Scientist: The target is a DUF2203 family protein from Chloroflexota: MMESDQFTLDEANALVPWLAETFRKLELVRQEYVTLQERISDLAKRSGSDDETAQLAASAELLARQIEEAVEDILDRGIIVRDVAIGLVDFPSQREGREVYLCWIGGEERIDFWHETNRGFSHRERL

The starting binder is: RRRRRFRRFLRLFRRFLRRVKGRLSPSRKLAIYSARIYFLLYYDDDDDDYDRFFRAMRRIARR

In silico complex, binder last:
């Protein structure tokens, strides 16, 4: 089986619904992280026990693993992650005989933009 | 080249944990994973923060 480092537009667009769901899940994890930070602050104020600290540590470990797994799933498909918080990714692709990046950001229903490999989101062009 | 920066960041953290596992108090573990969550959620490929992240991690593990 021949495998390419590059996506066609159709291949990349087929992944958009999955990317959208993955970043939606990561937003839920971010909300859980805010709750965790509140619990850490509360623990420090009341000088919580070693057992309470261990419980928070286990929660933090689980949360970190969830994020790592989500990111690894994206990376394993050959997608470049530029910025996790806003869901900014690039797909290596080909345009007019040269490598370019197809650009997607969280909230977009499909891939409509590209940019040169030495440019980024602010210089993307419509397909 | 830069397309693999995030994966390198993930690998370096796993290597770090293997070196320190079993030696971390609950409070050190909490601090390490809390910082890990932050740097993962706010990862920006144009930022060179992973060196700063690992310097912080090493400091926490030595406390």
């Amino acid at each position: 089986m021949m495998e390419s480092d590059q996506f066609t537009l159709d291949e990349a667009n087929a992944l958009v619904p999955w990317l959208a769901e993955t970043f939606r899940k990561l937003e839920l994890v971010r909300q859980e992280y805010v709750t965790l930070q509140e619990r850490i602050s509360d623990l420090a104020k009341r000088s919580g026990s070693d057992d309470e600290t261990a419980q928070l540590a286990a929660s933090a470990e689980l949360l970190a693993r969830q994020i790592e797994e989500a990111v690894e799933d994206i990376l394993d498909r050959g997608i470049i992650v530029r910025d996790v918080a806003i869901g900014l990714v690039d797909f290596p692709s080909q345009r007019e005989g040269r490598e370019v990046y197809l650009c997607w950001i969280g909230g977009e229903e499909r891939i409509d933009f590209w940019h040169e490999t030495n440019r980024g989101f602010s210089h993307r062009e419509r397909l | 080249r830069r397309r693999r920066r995030f994966r390198r960041f993930l690998r370096l953290f796993r290597r770090f944990l293997r070196r320190v596992k079993g030696r971390l108090s609950p409070s050190r573990k909490l601090a390490i994973y809390s910082a890990r969550i932050y740097f993962l959620l706010y990862y920006d490929d144009d930022d060179d923060d992973y060196d700063r992240f690992f310097r912080a991690m090493r400091r926490i593990a030595r406390r």

All structures and binding effects here come from computer prediction, not laboratory tests.

Quick sanity check on binder mutations S27W/Y43F: gain, loss, or wash?

Colleague: A predicted loss, so the parent sequence stays. W27 reaches target I40, L43, A44 and T53, but F43 loses tyrosine's contact and backbone hydrogen bond with target V84. That may outweigh the added surface.

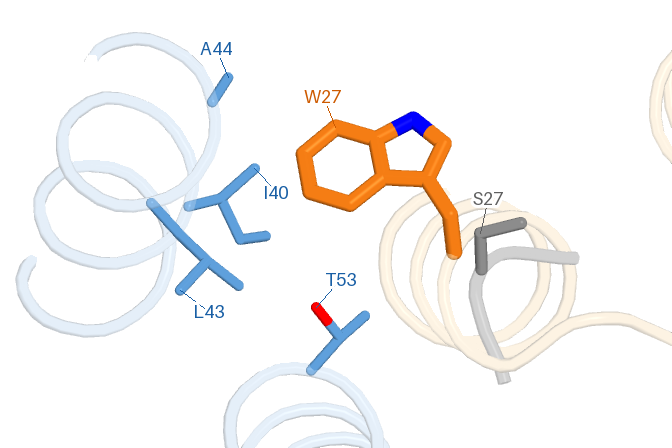
S27W near target I40, L43, A44 and T53, with the old side chain gray, the new orange and target residues blue. Only one of the repeated predictions is pictured each time, with dashes for its possible hydrogen bonds; only those that persist from model to model count as bonds in the text.

Scientist: Is F6V/R14M worth pursuing for binding?

Colleague: No, predicted binding is far worse. F6 covers target V71, L75, V81 and V84, whereas the smaller valine reaches only L75. M14 also gives up a salt bridge to target E72. Either could hurt.

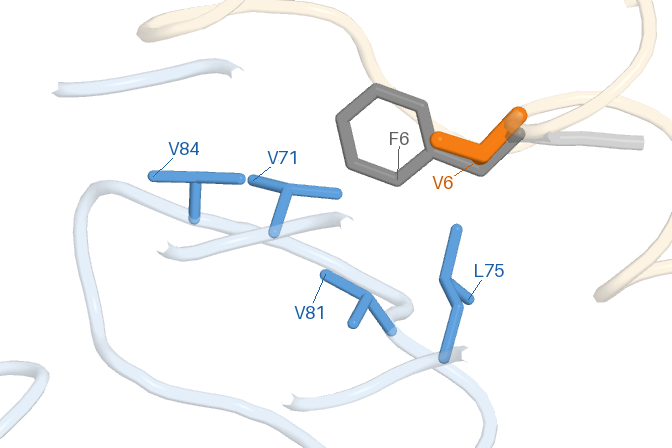
F6V beside target V71, L75, V81 and V84.

Scientist: Might R3H/P26S/S34T be expected to bind more poorly?

Colleague: No, binding should be similar, and the parent sequence stands. H3 keeps target I80 but drops the E99 salt bridge. S26 still meets target T53 and A54, and T34 adds a backbone hydrogen bond to target Y33.

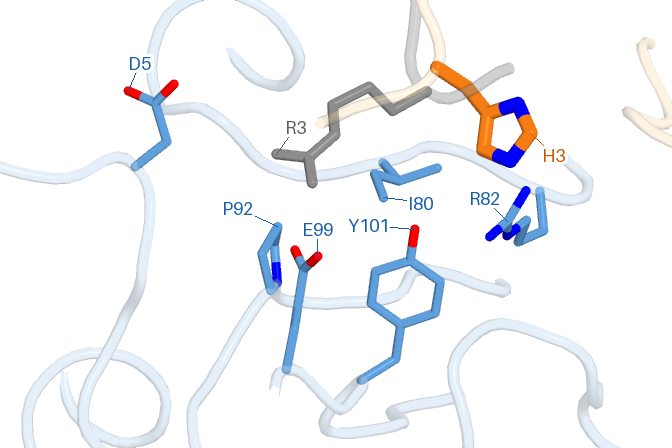
R3H with target I80 and E99.

Scientist: Could P26F/L30T weaken the interaction?

Colleague: Yes, it likely weakens it greatly, and the model cannot place this mutant reliably. In the parent sequence, P26 rests against target T53 and A54, and L30 against I40, L56 and A57. Shrinking that leucine to polar threonine may spoil a hydrophobic fit, or phenylalanine may crowd it.

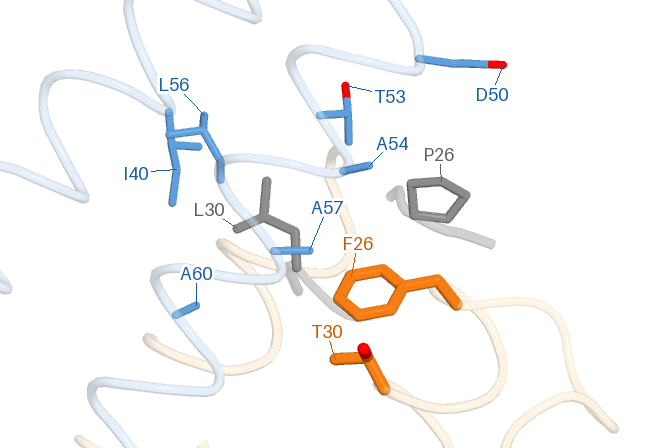
P26F/L30T laid onto the parent's pose, near target I40, T53, A54, L56 and A57.

Scientist: Pick the word for S34V/R36L binding: stronger or weaker?

Colleague: Stronger, by prediction, making this the parent sequence. Where serine hardly reaches, V34 lies against target Y33 and makes a backbone hydrogen bond to it. Binder L36 gives up the salt bridge to target E68 and only grazes A64. Nonpolar side chains may suit this helical face, though neither mutation is isolated.

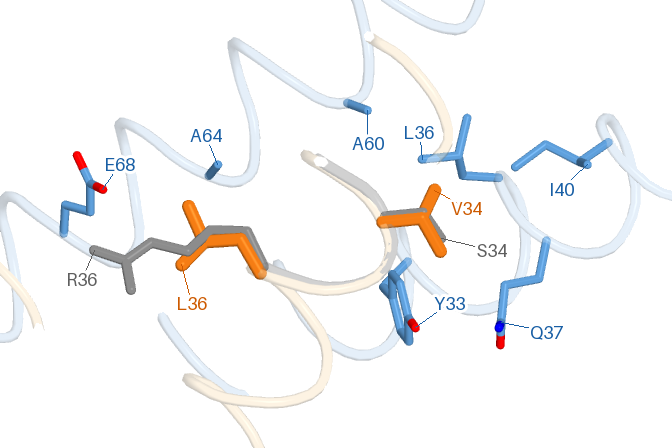
S34V/R36L with target Y33, A64 and E68.

Scientist: K29L/L40V/D45W: gain, loss, or wash?

Colleague: A computed loss. V40 keeps target I67, but L29 leaves A57, and W45 forfeits aspartate's salt bridge and backbone hydrogen bond with target R82. Binder L41 also loses its backbone bond to target A85, suggesting a looser hold there.

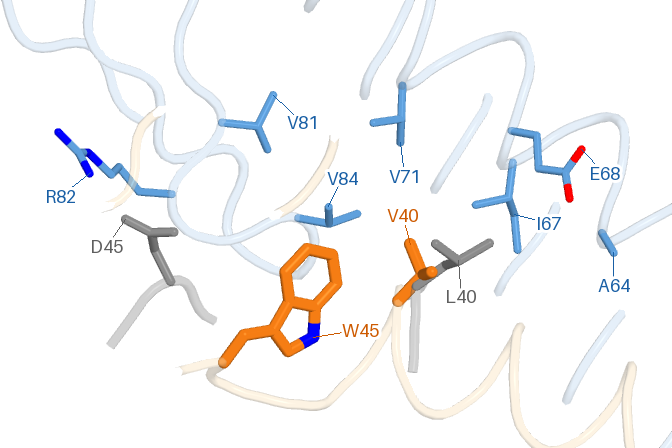
L40V/D45W near target I67 and R82.

Scientist: Is L10R/V34P worth pursuing?

Colleague: No, it is predicted to bind worse. R10 turns leucine's contact with target E72 into salt bridges with E68 and E72. But P34 loses valine's nonpolar contact with target Y33, and a mid-helix proline may distort the binder.

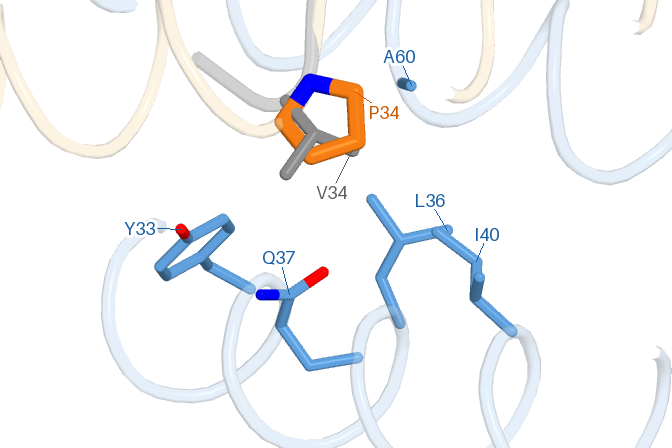
V34P beside target Y33.

Scientist: Might R1K/R3Q bind more poorly?

Colleague: No, expect similar binding, so nothing carries forward. K1 only brushes target Y101. Q3 trades target I80 and E99 for L75 and a hydrogen bond to I79's backbone. This end of the binder seems adaptable.

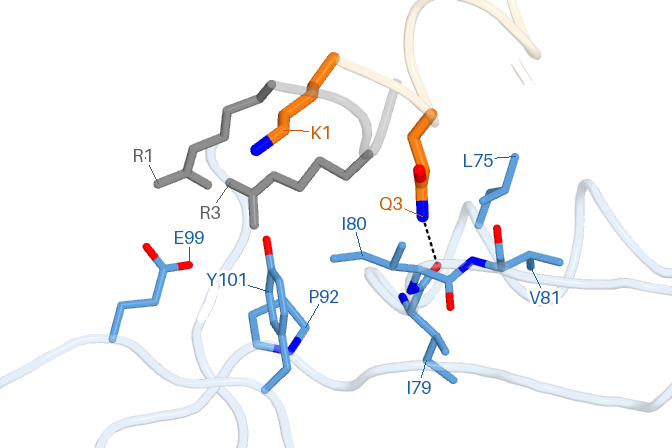
R1K/R3Q near target L75, I79, I80, E99 and Y101.

Scientist: Could R3N/P26T/I37F weaken the interaction?

Colleague: Yes, the model has it far weaker. I37 nestles among target Y33, A60, L63, A64 and I67; phenylalanine loses A60 and reaches V29, perhaps being too bulky. T26 also loses target T53, while N3 adds L75 and a bond to I79's backbone, so the blame is uncertain.

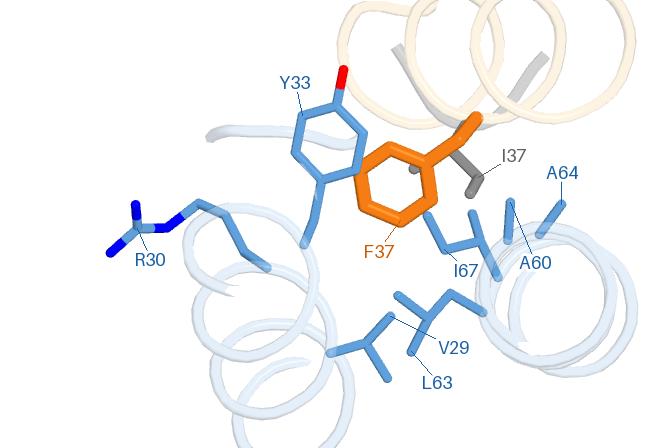
I37F among target V29, Y33, A60, L63, A64 and I67.

Scientist: R1H/S27L: stronger or weaker?

Colleague: Neither; about equal in prediction, so it is set aside. Position 1 stays off the target, and L27 firms up serine's faint contact with target T53 without evident benefit.

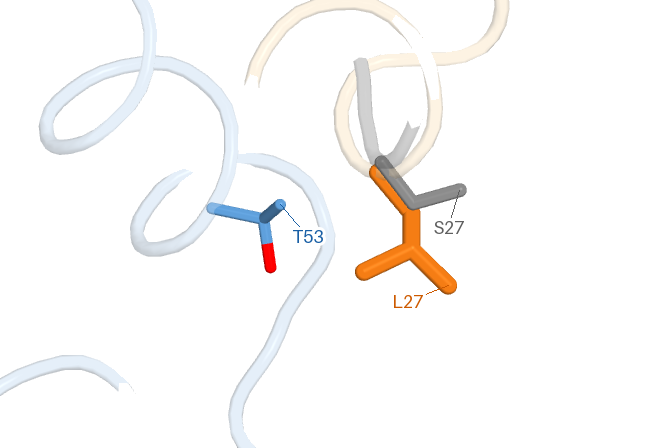
S27L beside target T53.

Scientist: Quick check on R1Y/F6Q/Y33F: gain, loss, or wash?

Colleague: A modelled loss. Y1 makes no lasting contact, and F33 keeps target A60 and E61 but loses A64. Q6 hydrogen-bonds to target V81's backbone, yet retains only L75 from phenylalanine's hydrophobic patch. As with valine, losing the ring plausibly hurts.

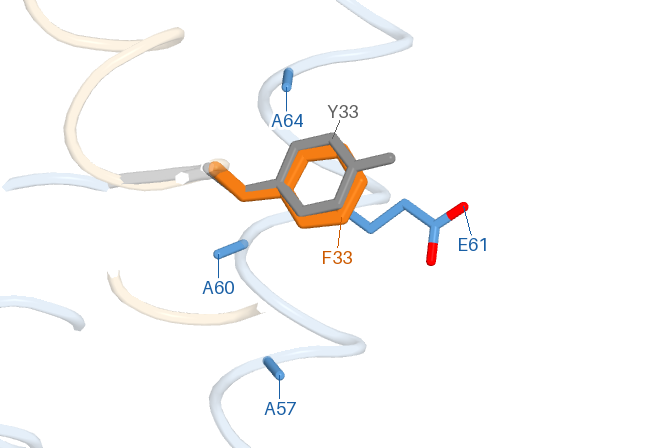
Y33F with target A60, E61 and A64.

Scientist: Is K29I/D44L worth pursuing?

Colleague: Yes, predicted binding improves, and it becomes the parent sequence. D44 sits near target D83, a like charge; leucine removes that repulsion and touches target V71. I29 has less contact with target A57 than lysine does, so position 44 is the likelier contributor.

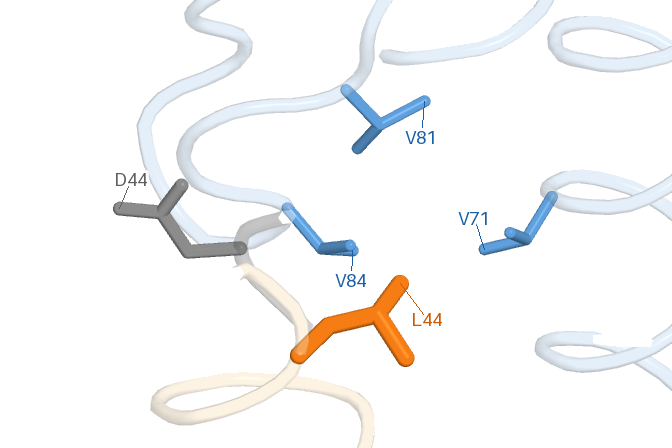
D44L near target V71, V81 and V84, with the old binder laid onto the new pose.

Scientist: Might I37W/L40V/D45W be expected to bind more poorly?

Colleague: Yes, far poorer binding is expected. W37 reaches target V29 and I67 but abandons A60, L63 and A64, again suggesting that rings fit badly here. V40 keeps target I67, while W45 swaps the R82 salt bridge for contact with V81 and V84.

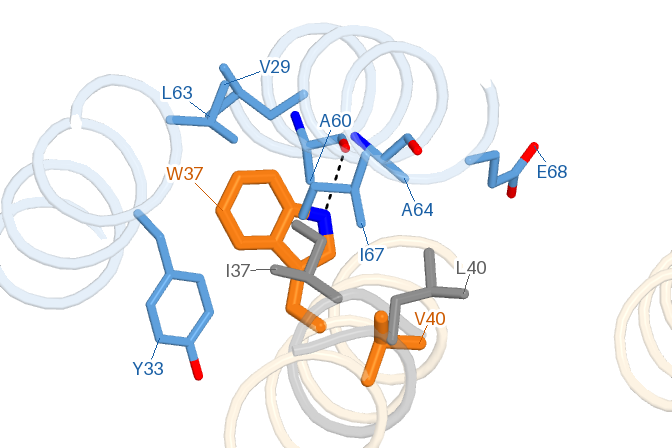
I37W/L40V among target V29, Y33, A60, L63, A64 and I67.

Scientist: Could Y33Q/Y42F/D45E weaken the interaction?

Colleague: Yes, it likely does. Q33 still meets target A60 and E61, and F42 still meets A85. E45 keeps the salt bridge to target R82 but no longer lies against it. Such small contact changes leave the cause unclear.

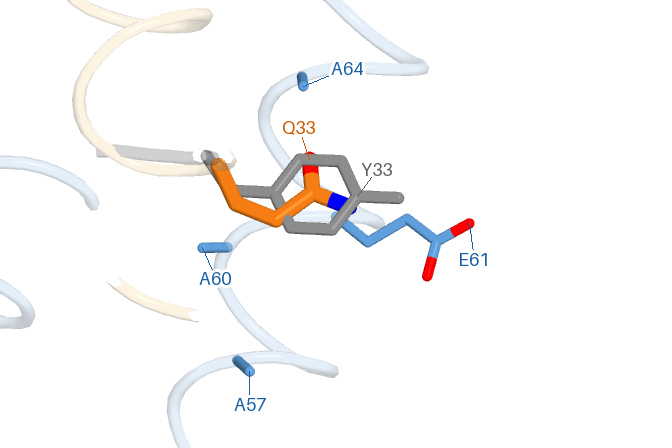
Y33Q beside target A60 and E61.

Scientist: L30Y/L36R: stronger or weaker?

Colleague: Much weaker, as modelled. Y30 loses target T53, adds target L36 and A60, and hydrogen-bonds to that leucine's backbone. R36 trades target A64 for the E68 salt bridge. Binder V34 loses its backbone bond to target Y33. Tyrosine may overfill the site, or arginine may suit position 36 less than leucine.

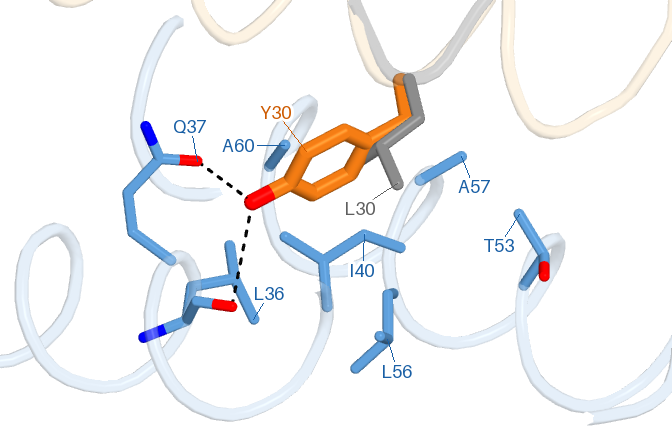
L30Y among target L36, I40, T53, L56, A57 and A60.

Scientist: R7E/Y33M/L36F: gain, loss, or wash?

Colleague: A predicted wash, leaving the parent sequence in place. E7 loses salt bridges to target E72 and D76 and faces D76 with like charge. M33 keeps target A60 and E61, and F36 adds E68 to A64. The contacts don't show why the charge reversal is tolerated.

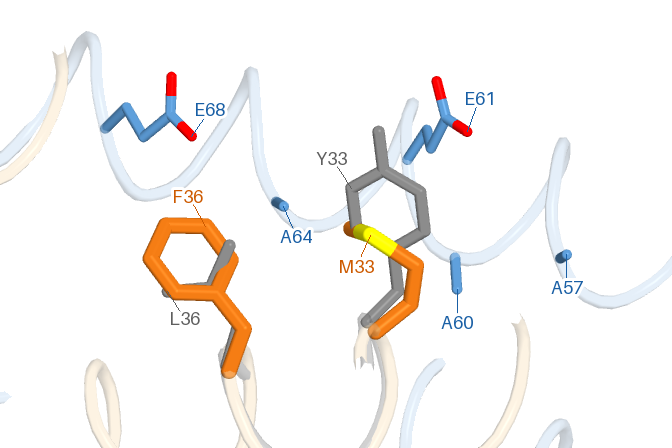
Y33M/L36F with target A60, E61, A64 and E68.

Scientist: Is S27Q/L36F worth pursuing?

Colleague: Not for binding, which is predicted to stay about the same. Q27 hydrogen-bonds to target D50 and meets T53, and F36 again spans A64 and E68. Binder I37 loses target L63, possibly offsetting those additions.

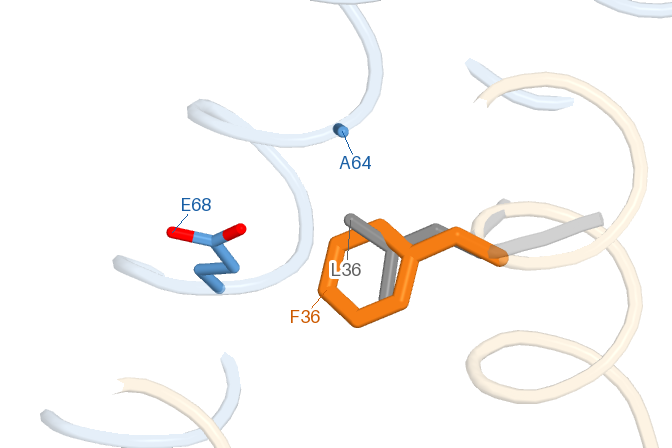
L36F beside target A64 and E68.

Scientist: Might L10R/Y33F/D47P bind more poorly?

Colleague: No, it should bind better, and it becomes the parent sequence. R10 adds salt bridges where leucine merely touches target E68 and E72, plausibly suiting that acidic surface. F33 keeps target A60 and E61, and position 47 stays off the target. L10R and Y33F each appear in earlier weaker mutants, which casts suspicion on their companions there, V34P and F6Q. No single mutation can be credited here.

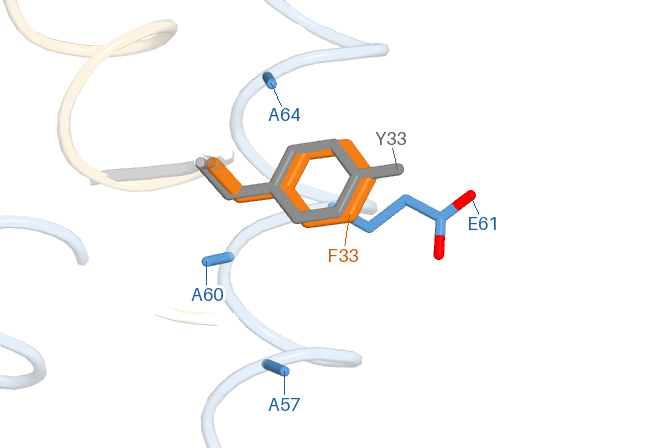
Y33F beside target A60 and E61.

Scientist: Which design is best overall?

Colleague: That one, predicted to bind far better than the start, with a confidently modelled interface. It carries L10R/K29I/Y33F/S34V/R36L/D44L/D47P: RRRRRFRRFRRLFRRFLRRVKGRLSPSRILAIFVALIYFLLYYLDDPDDYDRFFRAMRRIARR

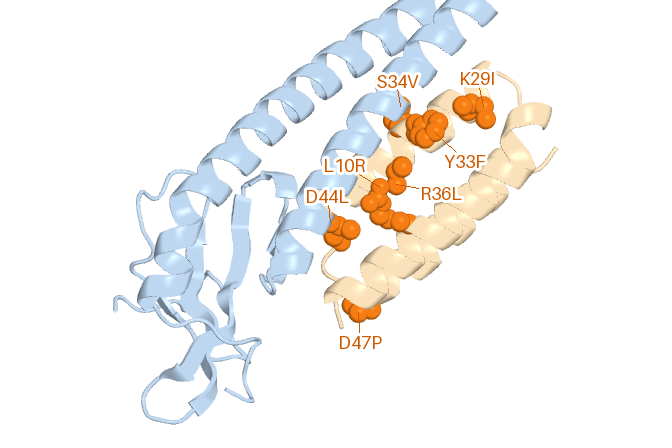
The final complex, target pale blue and binder pale orange, with side chains that differ from the start as orange spheres.

Scientist: So what does this target want from a binder?

Colleague: The predictions favor a nonpolar face on the binder's second helix: L30 against target I40, L56 and A57, I37 among target Y33, A60, L63 and A64, and L40 and L41 against target I67. Valine suits binder position 34, while 33 and 36 accept either aromatic or other sizeable nonpolar side chains.

On the first helix, they favor F6 over target V71 and L75, with R10 facing target E68 and E72. In the binder's loop, they favor leucine at 44 near target V71, and aspartate at 45 paired with target R82. Binder positions 1, 3 and 27 seem tolerant.

They disfavor rings at 30 or 37, smaller or polar residues at 6 or 30, proline at 34, tryptophan at 45, and an acid at 44 beside target D83. Since every mutant combines mutations, these preferences remain inferences.